Tuning a minibinder against an SGNH hydrolase-type esterase

A lone histidine sits among the charged and nonpolar side chains of our site, a largely helical surface on the SGNH hydrolase-type esterase domain-containing protein of Medioppia subpectinata.

Target sequence: MFVGDSITQGWSLFGKIVWELHYDAGRHTYNYGISGDTTSNVIYRIRDKEFDGLQANVTVLMIGTNNIWHNNNTAEDVKHGIVEIITELLTKMPATKILLLGNLPAPWPDQCKELNALLAKLANNKNIFFLDMWSAFVNKTGKQIANLFLPDGVHPNESRYEVWQKTMDPVLRKLYPLINN

Starting binder, 70 residues: MRVPLREFLRRFLDAMRNSPRKPEILDVMADFWVERSDDDPNTFDLDEFERVFGEYFSEEDFERYFRAAQ

Structure prediction before any mutation:
């Protein structure tokens, strides 16, 4: 189960070919990304019965870019929102394993790096796991690789979903072995 | 005493929603999830929860949200 904003929703748009090859084809993988979502929007959706009756083995979560971009939230504010999301998810699906993804490089890299450092501390390597994909999306000087992003510097293009799949797949396979079948 | 995680944490989230101490409670909740054992993912120790979170709720809040449905 994939949960997030327009970047996660993009698996059904710009990332569709990569998704159909690696995740949709008999792997029972679902995309719950919604454009414009903040941590508060995700909390509302979980509480509003959207995930009622679901039994996800693994929940992939990447959220917080819109909190920083549109709402001027601090990294600490976003961390608190994510802790609340984790609590809501584990309340509904106590057996799910959460793969928490660091936010990707954006035009405000310092805030995203600060957030990702806070999120790394939430991993217990039992049912909450953290993956930082930052290095796959930056050049040797630490700046985002422009041809992996749309002109806004935030939304990924198709090549970025290929990079995302390759970066995440070794970790995801350990958490959900049936994804390899 | 172990209680169902789903029913209890829903009440906890309701109690936390309007608390002026919500950021502090969420920091403690982060540590709770990090340190939690997964021996039985559907339940948790109520006495441990009360020891960890009791400072953030009044006795009236605790009886209203955490004990009334037991």
């Amino acid at each position: 189960m994939f949960v997030g904003d327009s970047i996660t929703q993009g698996w059904s748009l710009f990332g569709k070919i990569v998704w159909e090859l690696h995740y949709d084809a008999g792997r029972h993988t679902y995309n719950y990304g919604i454009s414009g979502d903040t941590t508060s929007n995700v909390i509302y959706r979980i509480r509003d019965k959207e995930f009622d009756g679901l039994q996800a083995n693994v929940t992939v979560l990447m959220i917080g870019t819109n909190n920083i971009w549109h709402n001027n939230n601090t990294a600490e504010d976003v961390k608190h929102g994510i802790v609340e999301i984790i609590t809501e998810l584990l309340t509904k699906m106590p057996a799910t394993k959460i793969l928490l993804l660091g936010n990707l490089p954006a035009p405000w890299p310092d805030q995203c790096k600060e957030l990702n450092a806070l999120l790394a501390k939430l991993a217990n390597n039992k049912n909450i796991f953290f993956l930082d994909m930052w290095s796959a999306f930056v050049n040797k000087t630490g700046k985002q690789i422009a041809n992996l992003f749309l002109p806004d510097g935030v939304h990924p293009n198709e090549s970025r979903y290929e990079v995302w799949q390759k970066t995440m797949d070794p970790v995801l396979r350990k958490l959900y072995p049936l994804i390899n079948n | 005493m172990r209680v169902p995680l789903r029913e209890f944490l829903r009440r906890f989230l309701d109690a936390m929603r309007n608390s002026p101490r919500k950021p502090e409670i969420l920091d403690v909740m982060a540590d709770f999830w990090v340190e939690r054992s997964d021996d039985d993912p559907n339940t948790f120790d109520l006495d441990e929860f009360e020891r960890v979170f009791g400072e953030y709720f009044s006795e009236e809040d605790f009886e209203r949200y955490f004990r009334a449905a037991q």

The binder's second helix lies across that histidine, target H80, while its first rests against target E84, T87, E88 and T91. All structures and binding changes here come from computational prediction, not measurement. Each variant mutates the parent sequence, meaning the best binder so far.

1. Problem: Is my colleague right that P23Y, W33M and D38T together weaken binding? Solution: Yes, predicted binding is far weaker. No reliable pose emerges. Binder W33 had hydrogen-bonded to target T87 and nestled against L90 and I128, so its loss may matter, but the mutations cannot be separated.

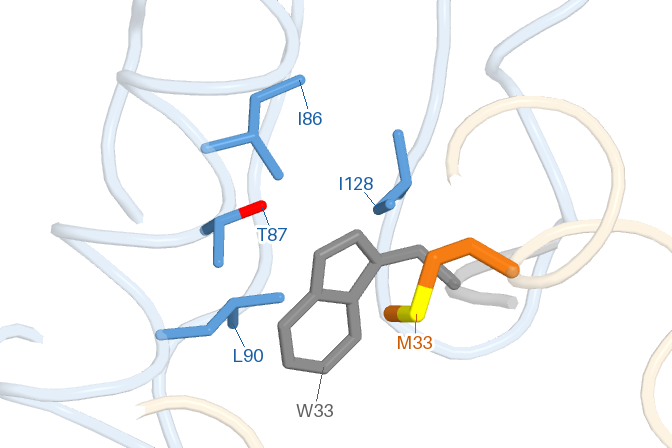
W33M, with the old side chain gray, the new one orange, and target I86, T87, L90 and I128 blue. Only one of the repeated predictions is pictured each time, with dashes for its possible hydrogen bonds; the text counts only contacts that most of the models share.

2. Problem: In your opinion, does D38Y push affinity up or down? Solution: Up, the model predicts. The loop aspartate only grazed target K126, whereas tyrosine lies against K126 and N127 and hydrogen-bonds to N124 and N127. Its long, polar-tipped ring plausibly suits this polar loop. D38Y is carried forward.

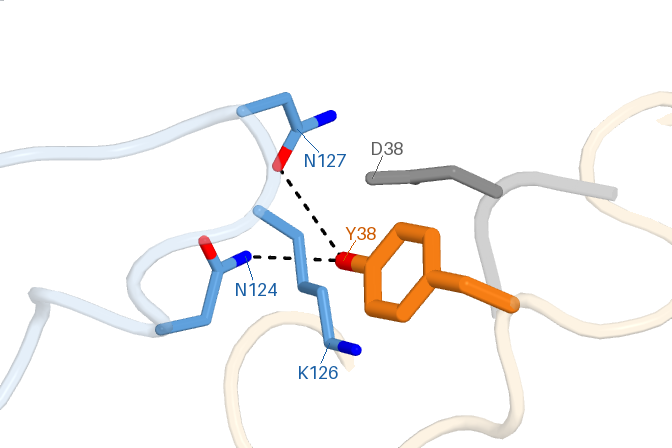
D38Y beside target N124, K126 and N127.

3. Problem: How does L26I compare with the parent sequence in affinity? Solution: It is predicted to fall far short. Leucine in helix 2 rested on target H80 and E84; with isoleucine, the binder cannot be placed confidently. Branching nearer the backbone may spoil a close fit.

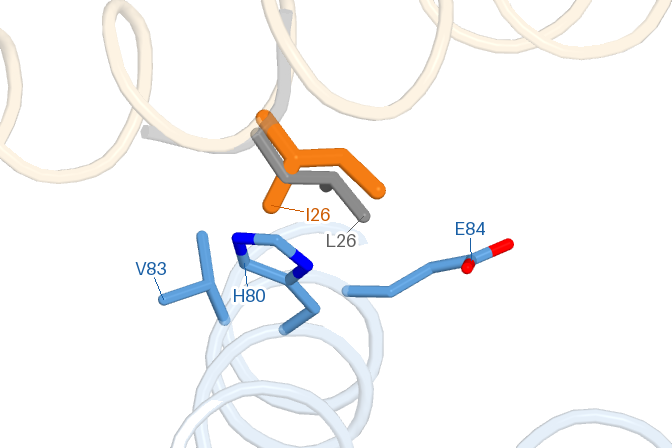
L26I beside target H80, V83 and E84.

4. Problem: Would D14E, W33L and Y65F make a stronger or weaker candidate? Solution: Stronger, by prediction. L33 trades tryptophan's contacts with target T87, L90 and I128 for I86, keeping the backbone hydrogen bond to N124. Binder L5, M29 and P41 gain target P94, T87 and A95 respectively, though binder Y38 loses its bond to N124. Positions 14 and 65 make no lasting contact, yet no mutation can take sole credit. All three are kept.

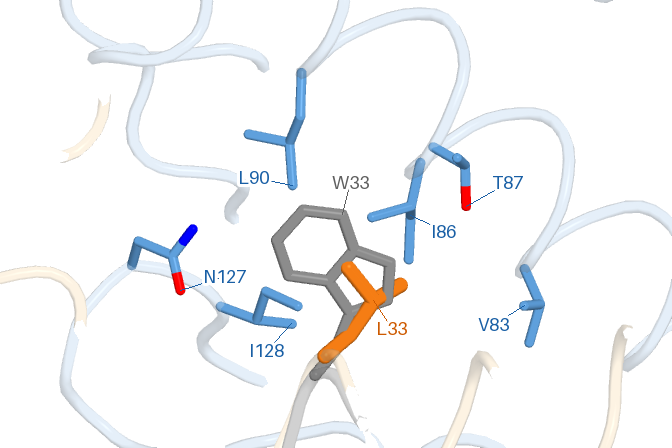
W33L among target V83, I86, T87, L90 and I128.

5. Problem: What consequence does M1Q have for binding? Solution: Predicted binding becomes weaker. Neither residue steadily touches the target. Binder L33 loses target I86 and binder P41 loses A95, but the contacts do not explain why.

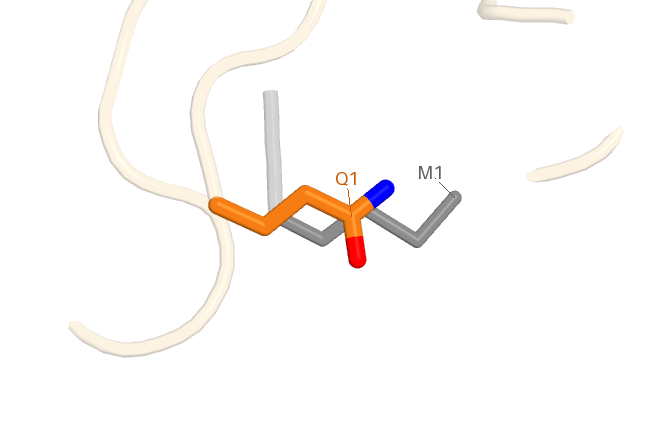
M1Q, with no target residue near enough to draw.

6. Problem: Does K22Y improve binding, as my colleague thinks? Solution: No, modelled binding is far weaker. Tyrosine still hydrogen-bonds to target E84 but cannot replace lysine's salt bridge, and binder M16 loses E84 too. Although binder R17 now pairs with that glutamate, a positive charge from helix 2 seems important.

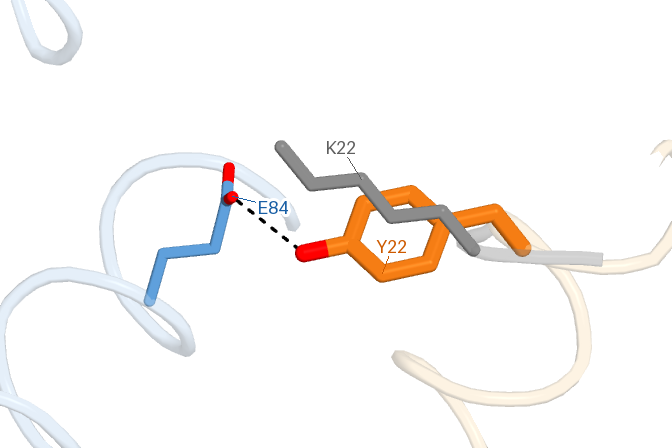
K22Y beside target E84.

7. Problem: Would you say L33F moves affinity up or down? Solution: Sharply down, in the prediction. Phenylalanine adds target L90 and I128 to leucine's contacts, but binder L5, M29 and P41 lose their recent gains. The ring may fit locally while displacing the rest of the binder.

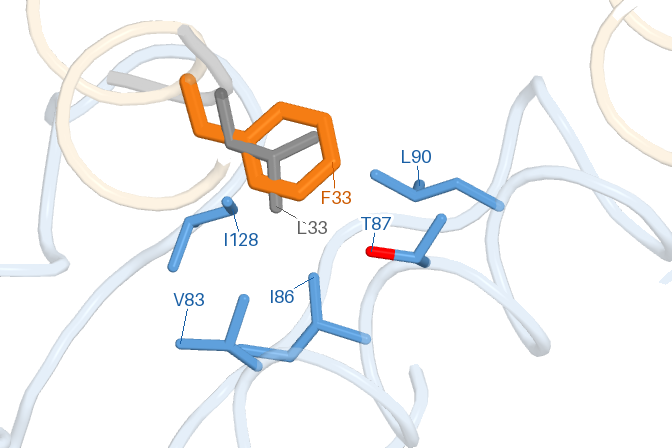
L33F among target V83, I86, T87, L90 and I128.

8. Problem: How does a variant with D27S, V34A and N42V compare with the parent sequence? Solution: Its computed affinity falls far short. There is no dependable pose. Binder D27 had a salt bridge to target K79 and a hydrogen bond to H80, while binder V34 touched L122 and binder N42 touched P94. Disturbing any of these could contribute.

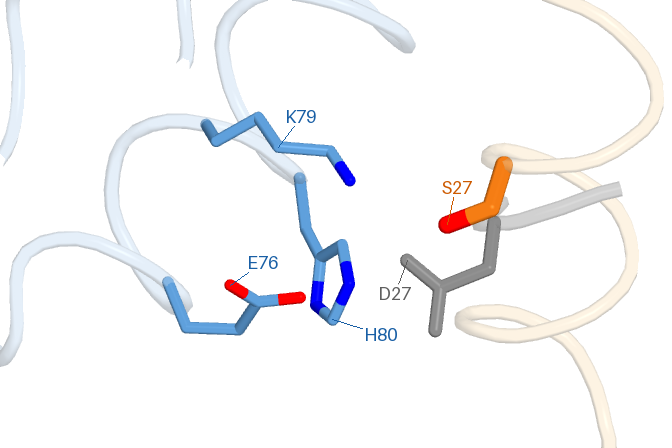
D27S beside target E76, K79 and H80.

9. Problem: Is V34K a stronger or weaker candidate? Solution: Stronger, the model suggests. Valine in helix 2 touched only target L122. Lysine keeps that contact, adds N124 and hydrogen-bonds to the K121 backbone, probably because it offers a nonpolar stem with a donor tip. Binder L33 and N42 lose their packing against target I86 and P94, but V34K is carried forward.

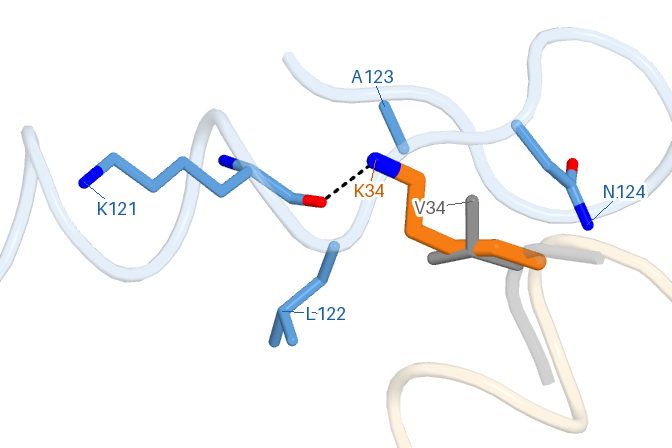
V34K beside target K121, L122, A123 and N124.

10. Problem: What do M16F, S37G and N42R together do to binding? Solution: Predicted binding becomes much weaker. F16 meets target E84 as methionine did, while G37 and R42 make no stable contact. Binder K22 and R17 lose their salt bridges to target E84 and E88, a plausible cost that cannot be assigned to one mutation.

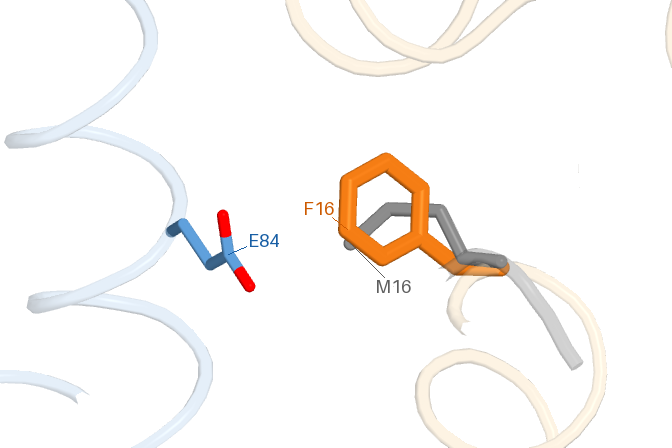
M16F beside target E84.

11. Problem: My colleague expects K22Y to weaken the present parent sequence; do you agree? Solution: The prediction agrees, by a wide margin. Again the salt bridge to target E84 becomes a hydrogen bond, and binder L13 and M16 lose target E88 and E84. The repetition strengthens the case for charge here.

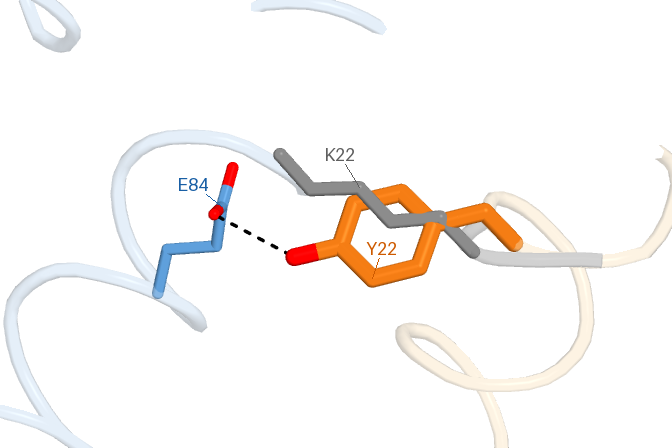
K22Y with target E84.

12. Problem: Which way does K34Q push affinity? Solution: Far down, as computed. Glutamine hydrogen-bonds to the backbone of target K121 and A123 but leaves L122, and binder R17 loses its salt bridge to E88. Hydrogen bonding alone appears insufficient.

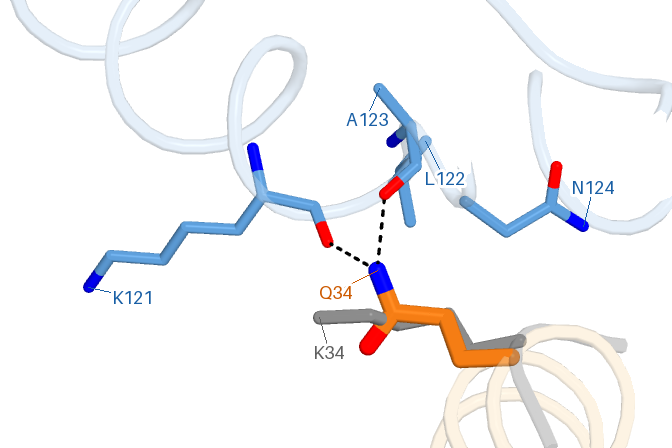
K34Q beside target K121, L122, A123 and N124.

13. Problem: How do P23Q, M29W and L33N together compare with the parent sequence? Solution: Expected affinity is far lower. The model settles on no convincing arrangement. Tryptophan may crowd target V83 and T87, where methionine lay, and asparagine may suit nonpolar I128 poorly. Proline only brushed target H80, but its replacement could also contribute.

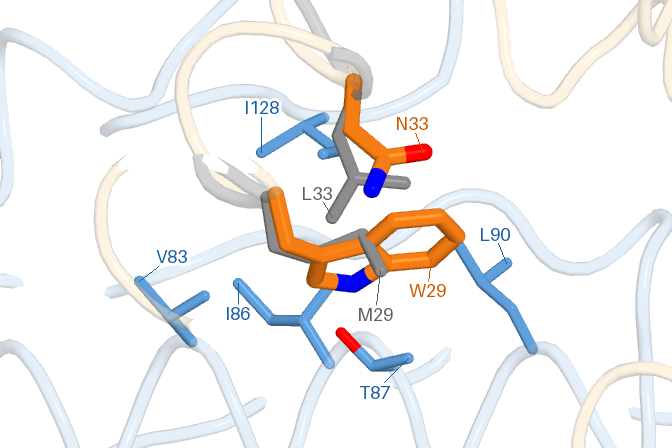
L33N and M29W, laid onto the earlier design's pose, with target V83, I86, T87, L90 and I128.

14. Problem: Would L33Y be a stronger or weaker candidate? Solution: Much weaker, by prediction. Tyrosine keeps target I128, adds I86, T87 and L90, and hydrogen-bonds to T87, yet binder A30 loses target V83. As with phenylalanine, extra bulk may unseat the helix despite richer local contacts.

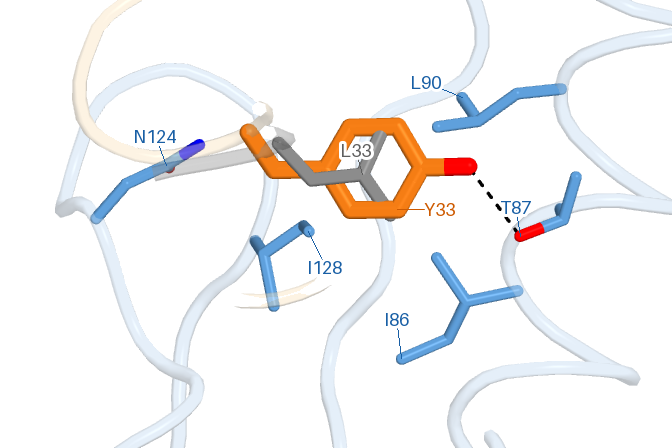
L33Y among target I86, T87, L90, N124 and I128.

15. Problem: What consequence does K34E have? Solution: Modelled binding becomes far weaker. Glutamate merely skims target K121 through N124, and binder Y38 loses its bond to N127. A carboxylate cannot donate a hydrogen bond to a backbone carbonyl as lysine can, which probably contributes.

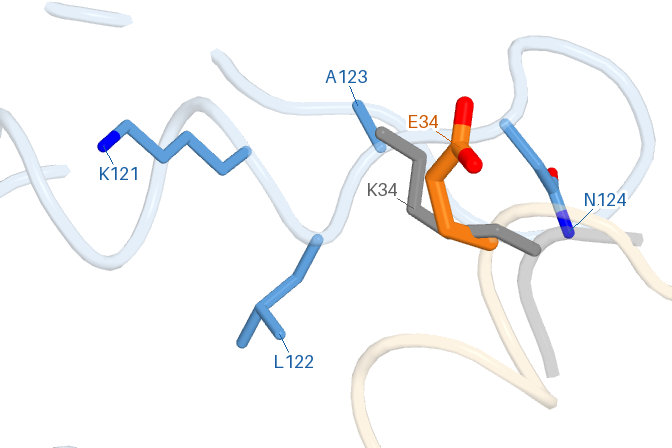
K34E beside target K121, L122, A123 and N124.

16. Problem: Is my colleague right that Y38K binds better than the parent sequence? Solution: No, it is predicted to bind far more poorly. Lysine gives up tyrosine's hold on target N127 and scarcely reaches K126. Charge repulsion is possible, but aspartate also made little contact, so the missing ring is the simpler explanation.

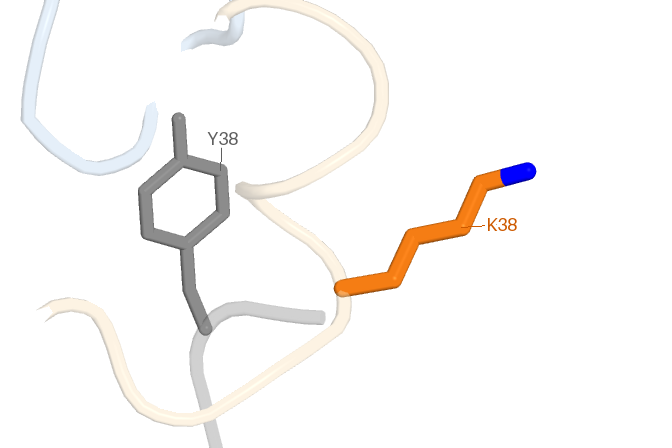
Y38K, with the old binder laid onto the new pose and no target residue near enough to draw.

17. Problem: Does N42F send affinity up or down? Solution: Steeply down, the model says. The loop asparagine hardly met target P94, while phenylalanine covers L90, T91 and P94. However, binder R6, R17 and Y38 lose polar bonds to target K92, E88 and N127 respectively, which may outweigh the new packing.

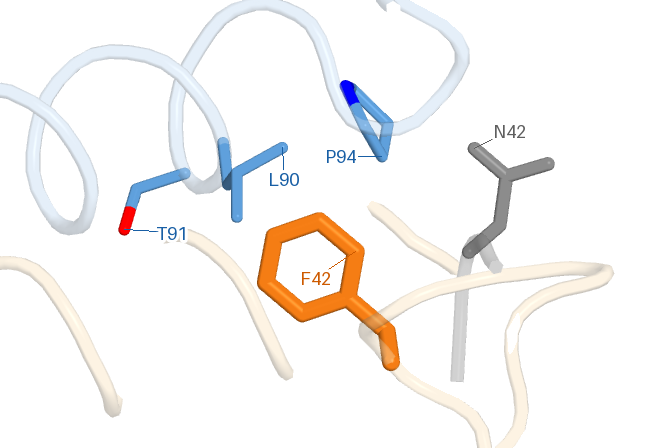
N42F beside target L90, T91 and P94.

18. Problem: How does a variant with R17E, A30I and L33A compare with the parent sequence? Solution: It falls far short in predicted affinity. No trustworthy pose remains. Glutamate could ease repulsion from target R47 but forfeits the salt bridge to E88, isoleucine may crowd target V83, and alanine may not reach I128. Their separate effects are unknown.

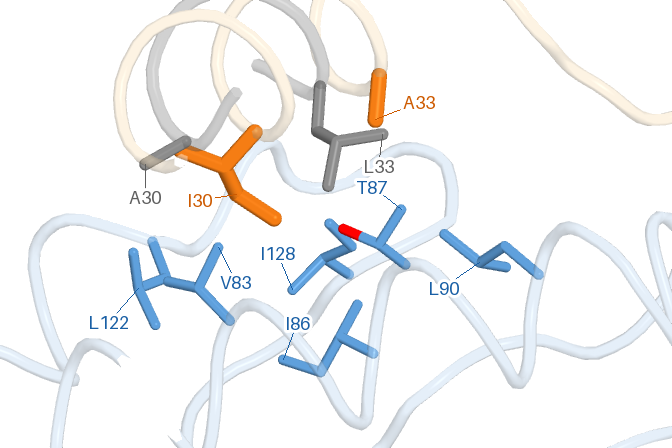
L33A and A30I among target V83, I86, T87, L90, L122 and I128.

The best design is variant 9, which carries D14E, W33L, V34K, D38Y and Y65F. It is predicted to bind far better than the starting design, with a confidently modelled interface.

Final sequence: MRVPLREFLRRFLEAMRNSPRKPEILDVMADFLKERSYDDPNTFDLDEFERVFGEYFSEEDFERFFRAAQ

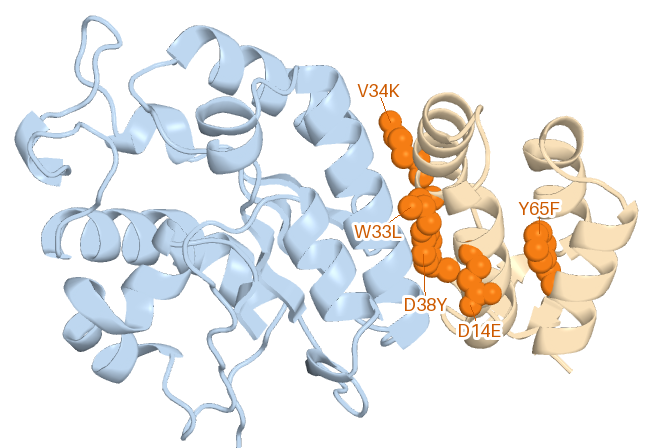
The final complex, with the target pale blue, the binder pale orange and side chains that differ from the start as orange spheres.

What, then, does this target want? The predictions favor a nonpolar binder face, made of L9, L13, M16, L26, M29 and A30, along the target helix from H80 to T91. Salt bridges flank it, from binder R17, K22 and D27 to target E88, E84 and K79 respectively, though only K22 is tested alone.

At binder position 26, the predictions prefer leucine to isoleucine, and at 33 they prefer leucine to phenylalanine or tyrosine. At 34 they favor lysine, which both lies against target L122 and bonds to the K121 backbone. At 38 they favor tyrosine, set against target K126 and N127.

They disfavor tyrosine in place of the charge at binder 22, glutamine or glutamate at 34, lysine at 38, phenylalanine at 42 and, for unclear reasons, glutamine at 1. Be wary of a larger side chain that gains local contacts while established ones disappear elsewhere.